# Editing a minibinder against archaeal pyruvate synthase

A tryptophan on a loop, flanked by an arginine and a proline, marks this site on archaeal pyruvate synthase. Nearby lie a second, largely hydrophobic loop and a helix that carries another arginine. The binder is a helical miniprotein of 63 residues.

Target sequence, possibly one domain of the enzyme: MLQEITWLGRGGQGGVTGTRLLASSALKEEIEAQSIVFFTAERRGSPVFAFNRVSDSKIKKHSYPSKTDVLMILDPVLLTEDQIQDHLKEGGTLIVNSENDEELRQFSNIAGKIARVDATQIAIELDLTVAGLYVTNTIMLGAFSKAMGYPKITSVETAIKERWPGKVGELNAKGARMGYEKTNIVYEENNAK

Starting design: MKTKEELEKIFKKYFKKDLGLDDDDPKMKMAISLVRKAKSPAEAIFLFENYFDIDFLKIEKNN

A model of the two together, with the target as the first chain:
Amino acid sequence: MLQEITWLGRGGQGGVTGTRLLASSALKEEIEAQSIVFFTAERRGSPVFAFNRVSDSKIKKHSYPSKTDVLMILDPVLLTEDQIQDHLKEGGTLIVNSENDEELRQFSNIAGKIARVDATQIAIELDLTVAGLYVTNTIMLGAFSKAMGYPKITSVETAIKERWPGKVGELNAKGARMGYEKTNIVYEENNAK
Amino acid sequence: MKTKEELEKIFKKYFKKDLGLDDDDPKMKMAISLVRKAKSPAEAIFLFENYFDIDFLKIEKNN
Repeated sequence: MLQEITWLGRGGQGGVTGTRLLASSALKEEIEAQSIVFFTAERRGSPVFAFNRVSDSKIKKHSYPSKTDVLMILDPVLLTEDQIQDHLKEGGTLIVNSENDEELRQFSNIAGKIARVDATQIAIELDLTVAGLYVTNTIMLGAFSKAMGYPKITSVETAIKERWPGKVGELNAKGARMGYEKTNIVYEENNAK
Repeated sequence: MKTKEELEKIFKKYFKKDLGLDDDDPKMKMAISLVRKAKSPAEAIFLFENYFDIDFLKIEKNN
């Protein structure tokens, strides 16, 4: 079965790197994976899109995804109905960086599953920054692991530590595990779906 | 693992040759700043990749 994933963040939040880590993590479990980078705007703070395809079989698609099975929103500022409608398939999974649950249920008219983690708070707690901005991509990858049940959080941690040896890799792996542990499923359309 | 000094040279070469940027370009200055602020070569790669959304392994292979 093929799954398509959109990562939506702002420039400098590491969404592209997040797709590469997801692909590396999936491959450790023999899940076929692509990381698909979209040409990004040059301005910092602009929306940046990146994509994955994952499958239990060979992936033959090479086009850019449009609406996808999963929408990852790395920044609360980008959590809007328009972005969800434009990028998430009806009944798809929404995984968001948000500090609270209440307003998220409004998106159940589009999303069949909504997972939330306060990834920004975790990044603050860990002092995980790039050029003065808190970076949440590895934390959100942990949230993805929790919400989707794959890749395993241990594969995610291993891929992170291989990518960046030493203290920075350990810190990001810790962030991913905290994201995994602290993700809350705030809505799921009848578990019988 | 490459040193921070080697990484700075690789980043500068990439921006000059592959992107056509000169030493005064804000991206070039930021790349140098990130390498120099990093506490280790691994951190330099982490900062570079996440700030610029670029795969360092592809850059390294082409150098």

Every structure and binding outcome here comes from computation, with no experiment behind it.

At the start, the binder meets the target mainly through helix 3 and the loop after it. Each step edits the working design, meaning the best design so far.

## Step 1: F46V and N50Y

F46V with N50Y is computed to give much weaker binding. Both positions are on binder helix 3, where F46 rests against target V130, W164, V168 and N172, and N50 lies on target V130 and hydrogen-bonds to N137. The variant cannot be placed reliably on the target. Valine may leave a gap while tyrosine crowds a small polar site.

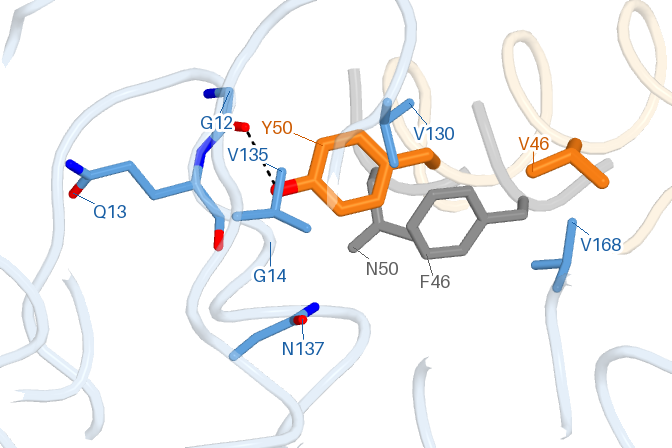
N50Y and F46V near target V130, V135, N137 and V168, with old side chains in gray, new ones in orange and target residues in blue. Each close-up shows one of several predicted models, with close polar atoms joined by dashes; the text goes by what most predictions agree on, which may be fewer bonds.

## Step 2: R36M, E43K and N50D

Against the working design, R36M, E43K and N50D sharply lower predicted affinity. Binder R36 on helix 2 has no lasting target contact, and E43 on helix 3 only grazes target V168. No dependable complex emerges. Aspartate is about the size of N50 but adds a charge and loses the amide's hydrogen-bond donor, which may suit target N137 poorly.

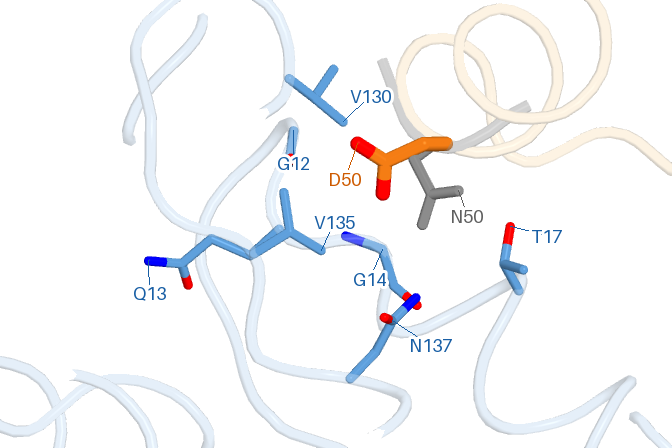
N50D, laid onto the earlier design's pose, near target T17, V130, V135 and N137.

## Step 3: L34M, Y51H and F56L

L34M, Y51H and F56L bring predicted binding down. On helix 3, histidine keeps the tyrosine's contacts with target R44, V130 and A131. Binder M34 brushes target V130 as well as A131, and position 56 on helix 4 still skims target R163. Such similar contacts do not explain the loss.

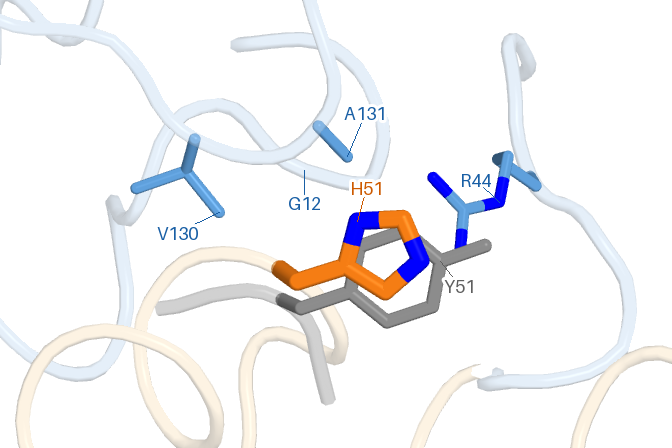
Y51H beside target G12, R44, V130 and A131.

## Step 4: K27E and I54V

Given K27E and I54V, the variant is expected to fall short of the working design. Binder position 27 on helix 2 stays out of contact, while loop position 54 goes from no stable contact to a faint one with target T17. The cause is not evident at the interface.

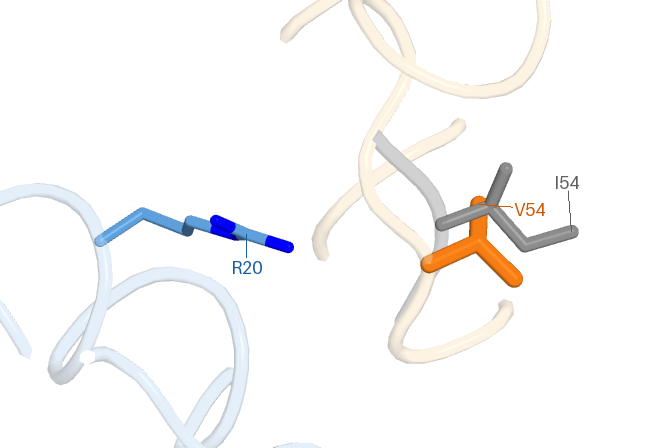
I54V with target R20.

## Step 5: F46M, E49L and N50S

With F46M, E49L and N50S, the binder's modelled hold loosens greatly. Binder E49 on helix 3 forms a salt bridge with target R163 and a hydrogen bond to W164, and a leucine side chain can make neither. The ring at 46 and the amide at 50 disappear too, so no single edit can be blamed. The variant's placement is uncertain.

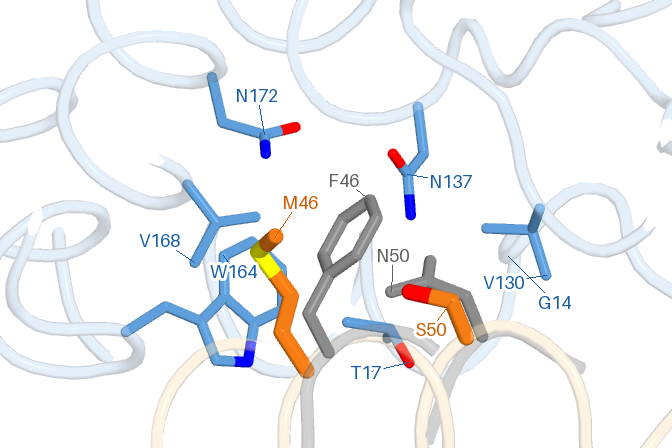
F46M and N50S, laid onto the earlier design's pose, among target V130, N137, W164, V168 and N172.

## Step 6: N50L and Y51D

The computed result for N50L and Y51D is far weaker binding. No trustworthy arrangement is found. Leucine cannot keep the hydrogen bond to target N137, and aspartate brings a charge where a ring covered the nonpolar target V130 and A131. Either could be costly.

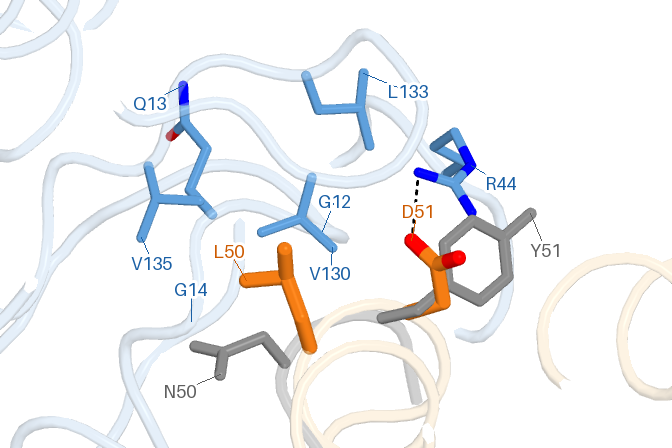
N50L and Y51D near target R44, V130, L133 and V135.

## Step 7: Y51P and I54F

Relative to the working design, Y51P and I54F lower predicted affinity steeply. The new contacts cannot be read with confidence. Proline removes the ring that meets target R44, V130 and A131 and may distort the end of helix 3, while phenylalanine adds bulk to the following loop.

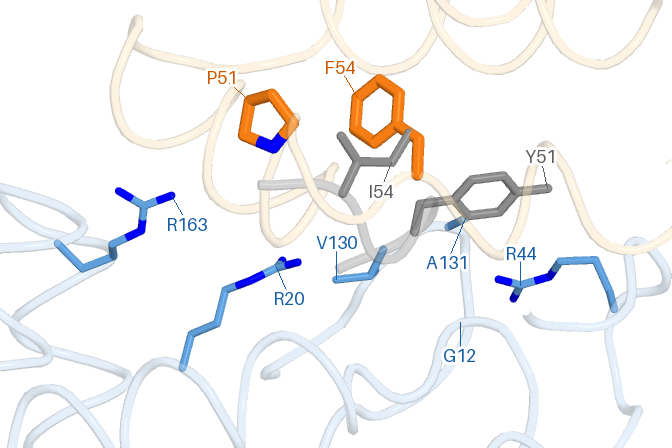
Y51P and I54F, laid onto the earlier design's pose, with target R20, R44, V130, A131 and R163.

## Step 8: F46L, D53I and D55E

F46L, D53I and D55E send predicted binding far down. In the binder loop, D53 leans on target V16, and D55 forms salt bridges with target R20 and R163. The variant has no settled position. Glutamate keeps the charge but may overreach these arginines, and leucine offers target W164 less surface than F46 does.

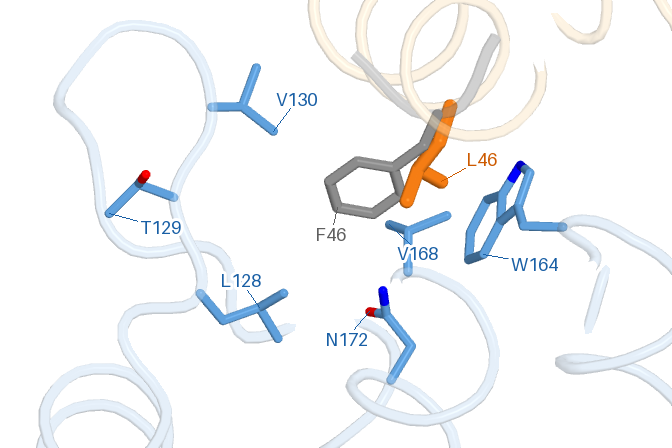
F46L, laid onto the earlier design's pose, among target V130, W164, V168 and N172.

## Step 9: I45L, E49A and I54V

Carrying I45L, E49A and I54V, the variant is expected to bind less well than the working design. Its docking is unresolved. Binder I45 on helix 3 only brushes target W164, and I54 has no regular partner, so losing the bonds from E49 to target R163 and W164 is a plausible cause. However, I54V also appears in the loss at step 4.

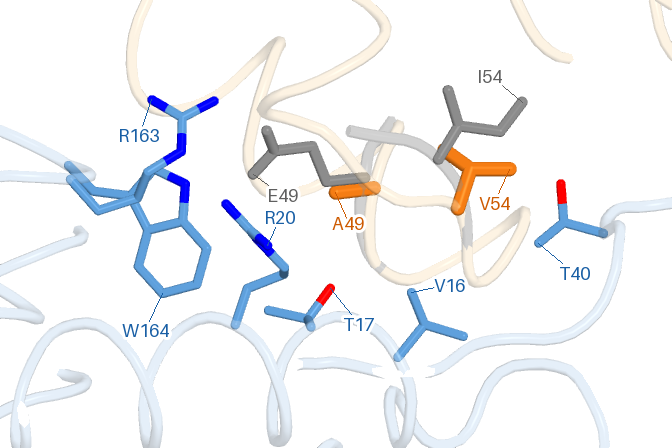
E49A and I54V near target T17, R20, R163 and W164.

## Step 10: K12R, F46W and L47F

With K12R, F46W and L47F, the binder's hold is predicted to tighten. Binder W46 keeps the phenylalanine's partners, reaches target L128, T129 and V135, and hydrogen-bonds to target N172. Binder F47 sits on target V130 as leucine did, and position 12 on helix 1 remains out of contact. Elsewhere, binder M30 settles against target A131, L34 against V130, and N50 shifts from V130 to V135.

The larger indole, with its NH donor, probably fills this mostly nonpolar pocket better, although F46W is not tested alone. All three edits enter the working design.

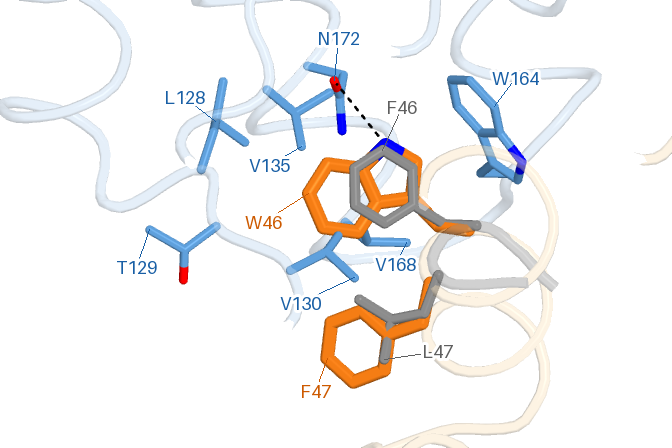
F46W and L47F with target L128, T129, V130, V135, W164, V168 and N172.

## Step 11: L19M and E49R

L19M with E49R is computed to weaken binding greatly. Binder L19 on helix 1 has no persistent contact, whereas E49 bonds to target R163 and W164 and, through its backbone, to T17. No credible complex results, possibly because the new arginine repels target R163.

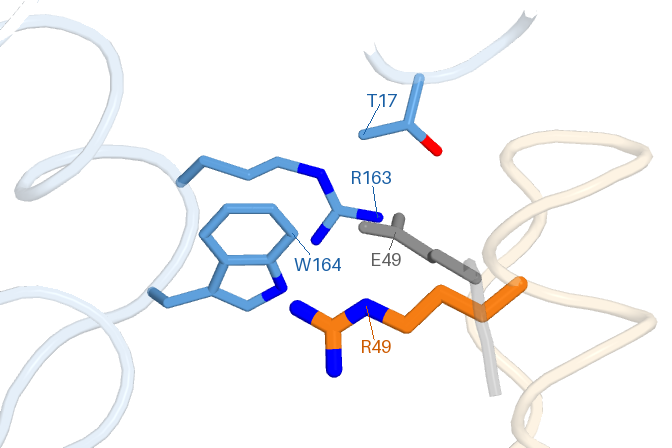
E49R beside target T17, R163 and W164.

## Step 12: M30K and L57I

With the working design as baseline, M30K and L57I lower predicted affinity. On helix 2, lysine only grazes target A131, where methionine made firm nonpolar contact. On helix 4, position 57 touches target R163 lightly both before and after. The thinner contact with A131 may contribute.

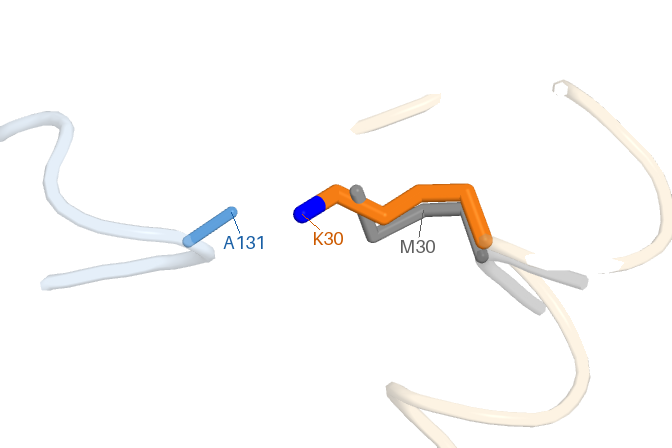
M30K next to target A131.

## Step 13: L19E and M30K

L19E and M30K leave predicted binding about level. Binder position 19 stays clear of the target, and K30 again hardly reaches target A131. Methionine's contact therefore seems dispensable, unless L19E compensates in some unseen way. The working design is unchanged.

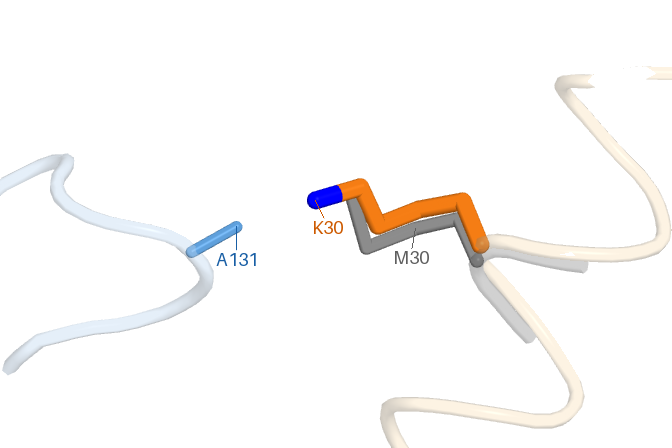
M30K with target A131.

## Step 14: I54L and L57I

Given I54L and L57I, the variant is expected to surpass the working design. Binder I54 merely brushed target R20, while the backbone of L54 hydrogen-bonds to it. Binder I57 now rests firmly against target R163. Leucine lacks isoleucine's branch next to the backbone and may let the loop adjust. Since L57I also appears in the loss at step 12, any benefit from it seems to depend on context. Both edits are kept.

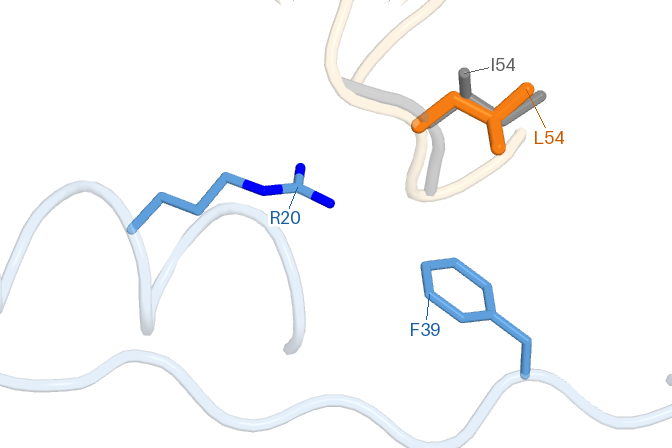
I54L near target R20 and F39.

## Step 15: F48L and F56Y

With F48L and F56Y present, the modelled hold tightens. Binder position 48 on helix 3 has no sustained target contact in either form, position 56 still skims target R163, and M30 loses its packing against target A131. These contacts leave the gain unexplained, though an effect on the binder's own fold is possible. Both edits join the working design.

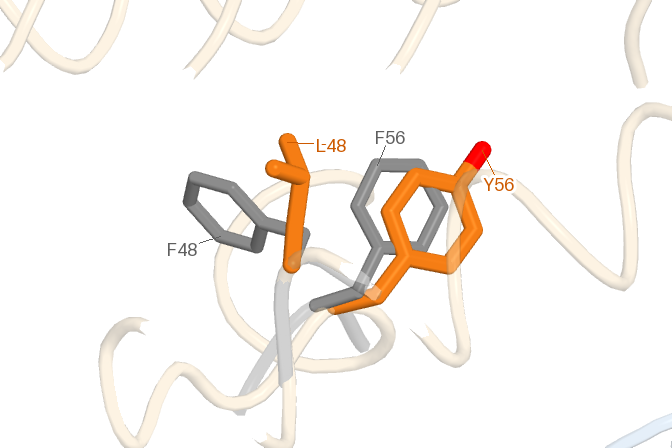
F56Y and F48L, with no target residue close enough to be drawn.

## Step 16: I45K and L54I

The computed result for I45K and L54I is much weaker binding. Binder K45 gains contact with target W164 and a hydrogen bond to the backbone of R163. However, I54 loses the bond to target R20 and only grazes V16 and T17. Binder D55 also loses its salt bridge to target R163, and Y51 its contact with target L133. The local gain appears to be outweighed by losses across the interface.

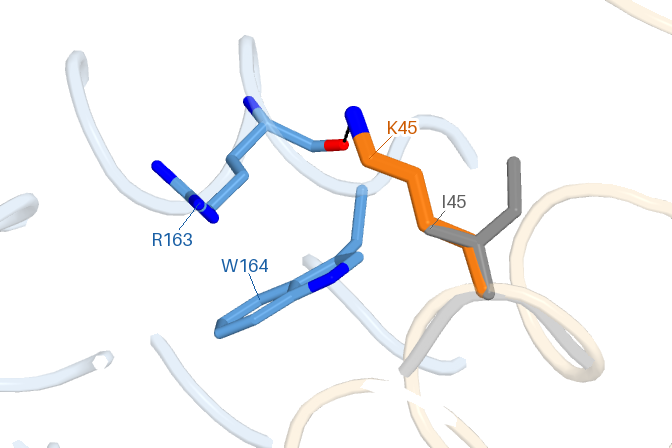
I45K beside target R163 and W164.

## Step 17: N50K, Y51I and D53E

Against the working design, N50K, Y51I and D53E cut predicted affinity sharply. No reliable binding geometry remains. A long, charged lysine may not fit where N50 meets target V135 and N137. Isoleucine also removes the ring lying over target V130, A131 and L133, and glutamate lengthens the side chain beside target V16.

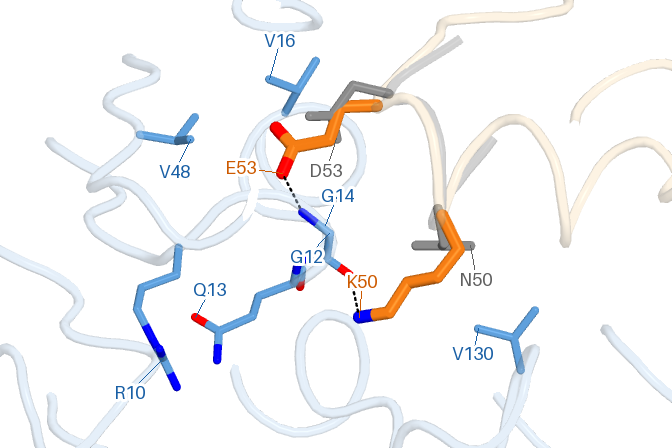
N50K and D53E near target G12, Q13, G14, V16 and V130.

## Step 18: E49K and I57L

E49K and I57L take predicted binding far below the working design. Both binder positions contact target R163 beforehand, and the variant cannot be positioned with any certainty. Leucine at 57 is compatible with earlier complexes, so the charge reversal at 49 is the likelier cause, as in step 11.

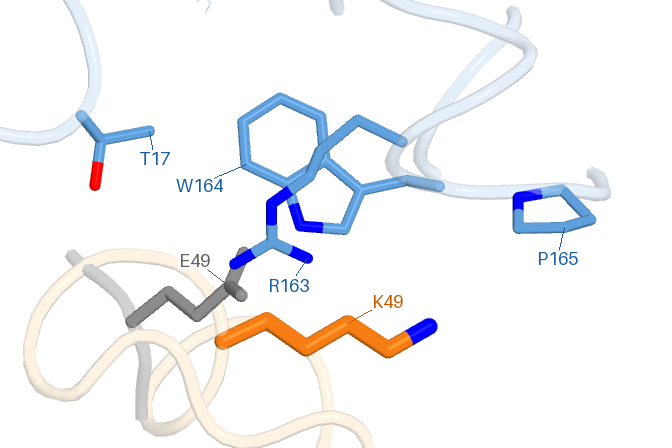
E49K near target T17, R163, W164 and P165.

## The final design

The best design is the one from step 15, carrying K12R, F46W, L47F, F48L, I54L, F56Y and L57I. It is predicted to bind far better than the start, and its interface is modelled with confidence.

Final sequence: MKTKEELEKIFRKYFKKDLGLDDDDPKMKMAISLVRKAKSPAEAIWFLENYFDLDYIKIEKNN

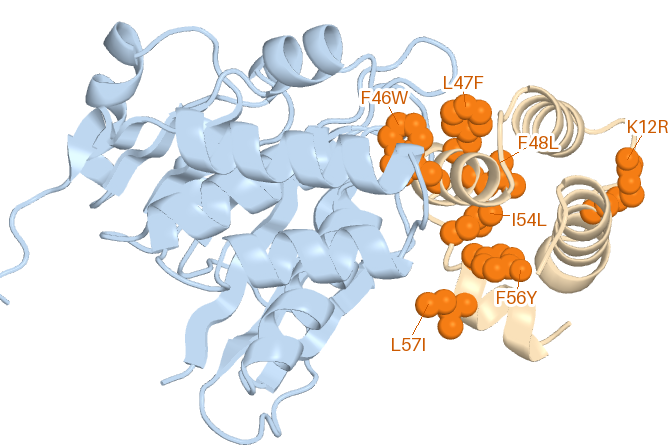
The whole final complex, with the target in pale blue, the binder in pale orange and side chains that differ from the start as orange spheres.

## What this target wants from a binder

The predictions favor a large aromatic residue at binder position 46, with tryptophan the best of those tried. It spans the pocket between target V130 and W164 and hydrogen-bonds to N172. Binder L34, F47 and Y51 add nonpolar surface around target V130.

They also favor acids facing the target's arginines: E49 against R163, and D55 against R20 and R163. A small neutral amide suits position 50, next to target N137. Leucine at 54 and isoleucine at 57 are favored together, as are leucine at 48 and tyrosine at 56, although the latter pair adds no visible contact.

The predictions argue against smaller side chains at 46, neutral or positive ones at 49, and replacing N50 or Y51. Variants that alter I45, D53 or D55, or put valine or phenylalanine at 54, also fare worse. Every step combines edits, so each preference for a single position remains an inference.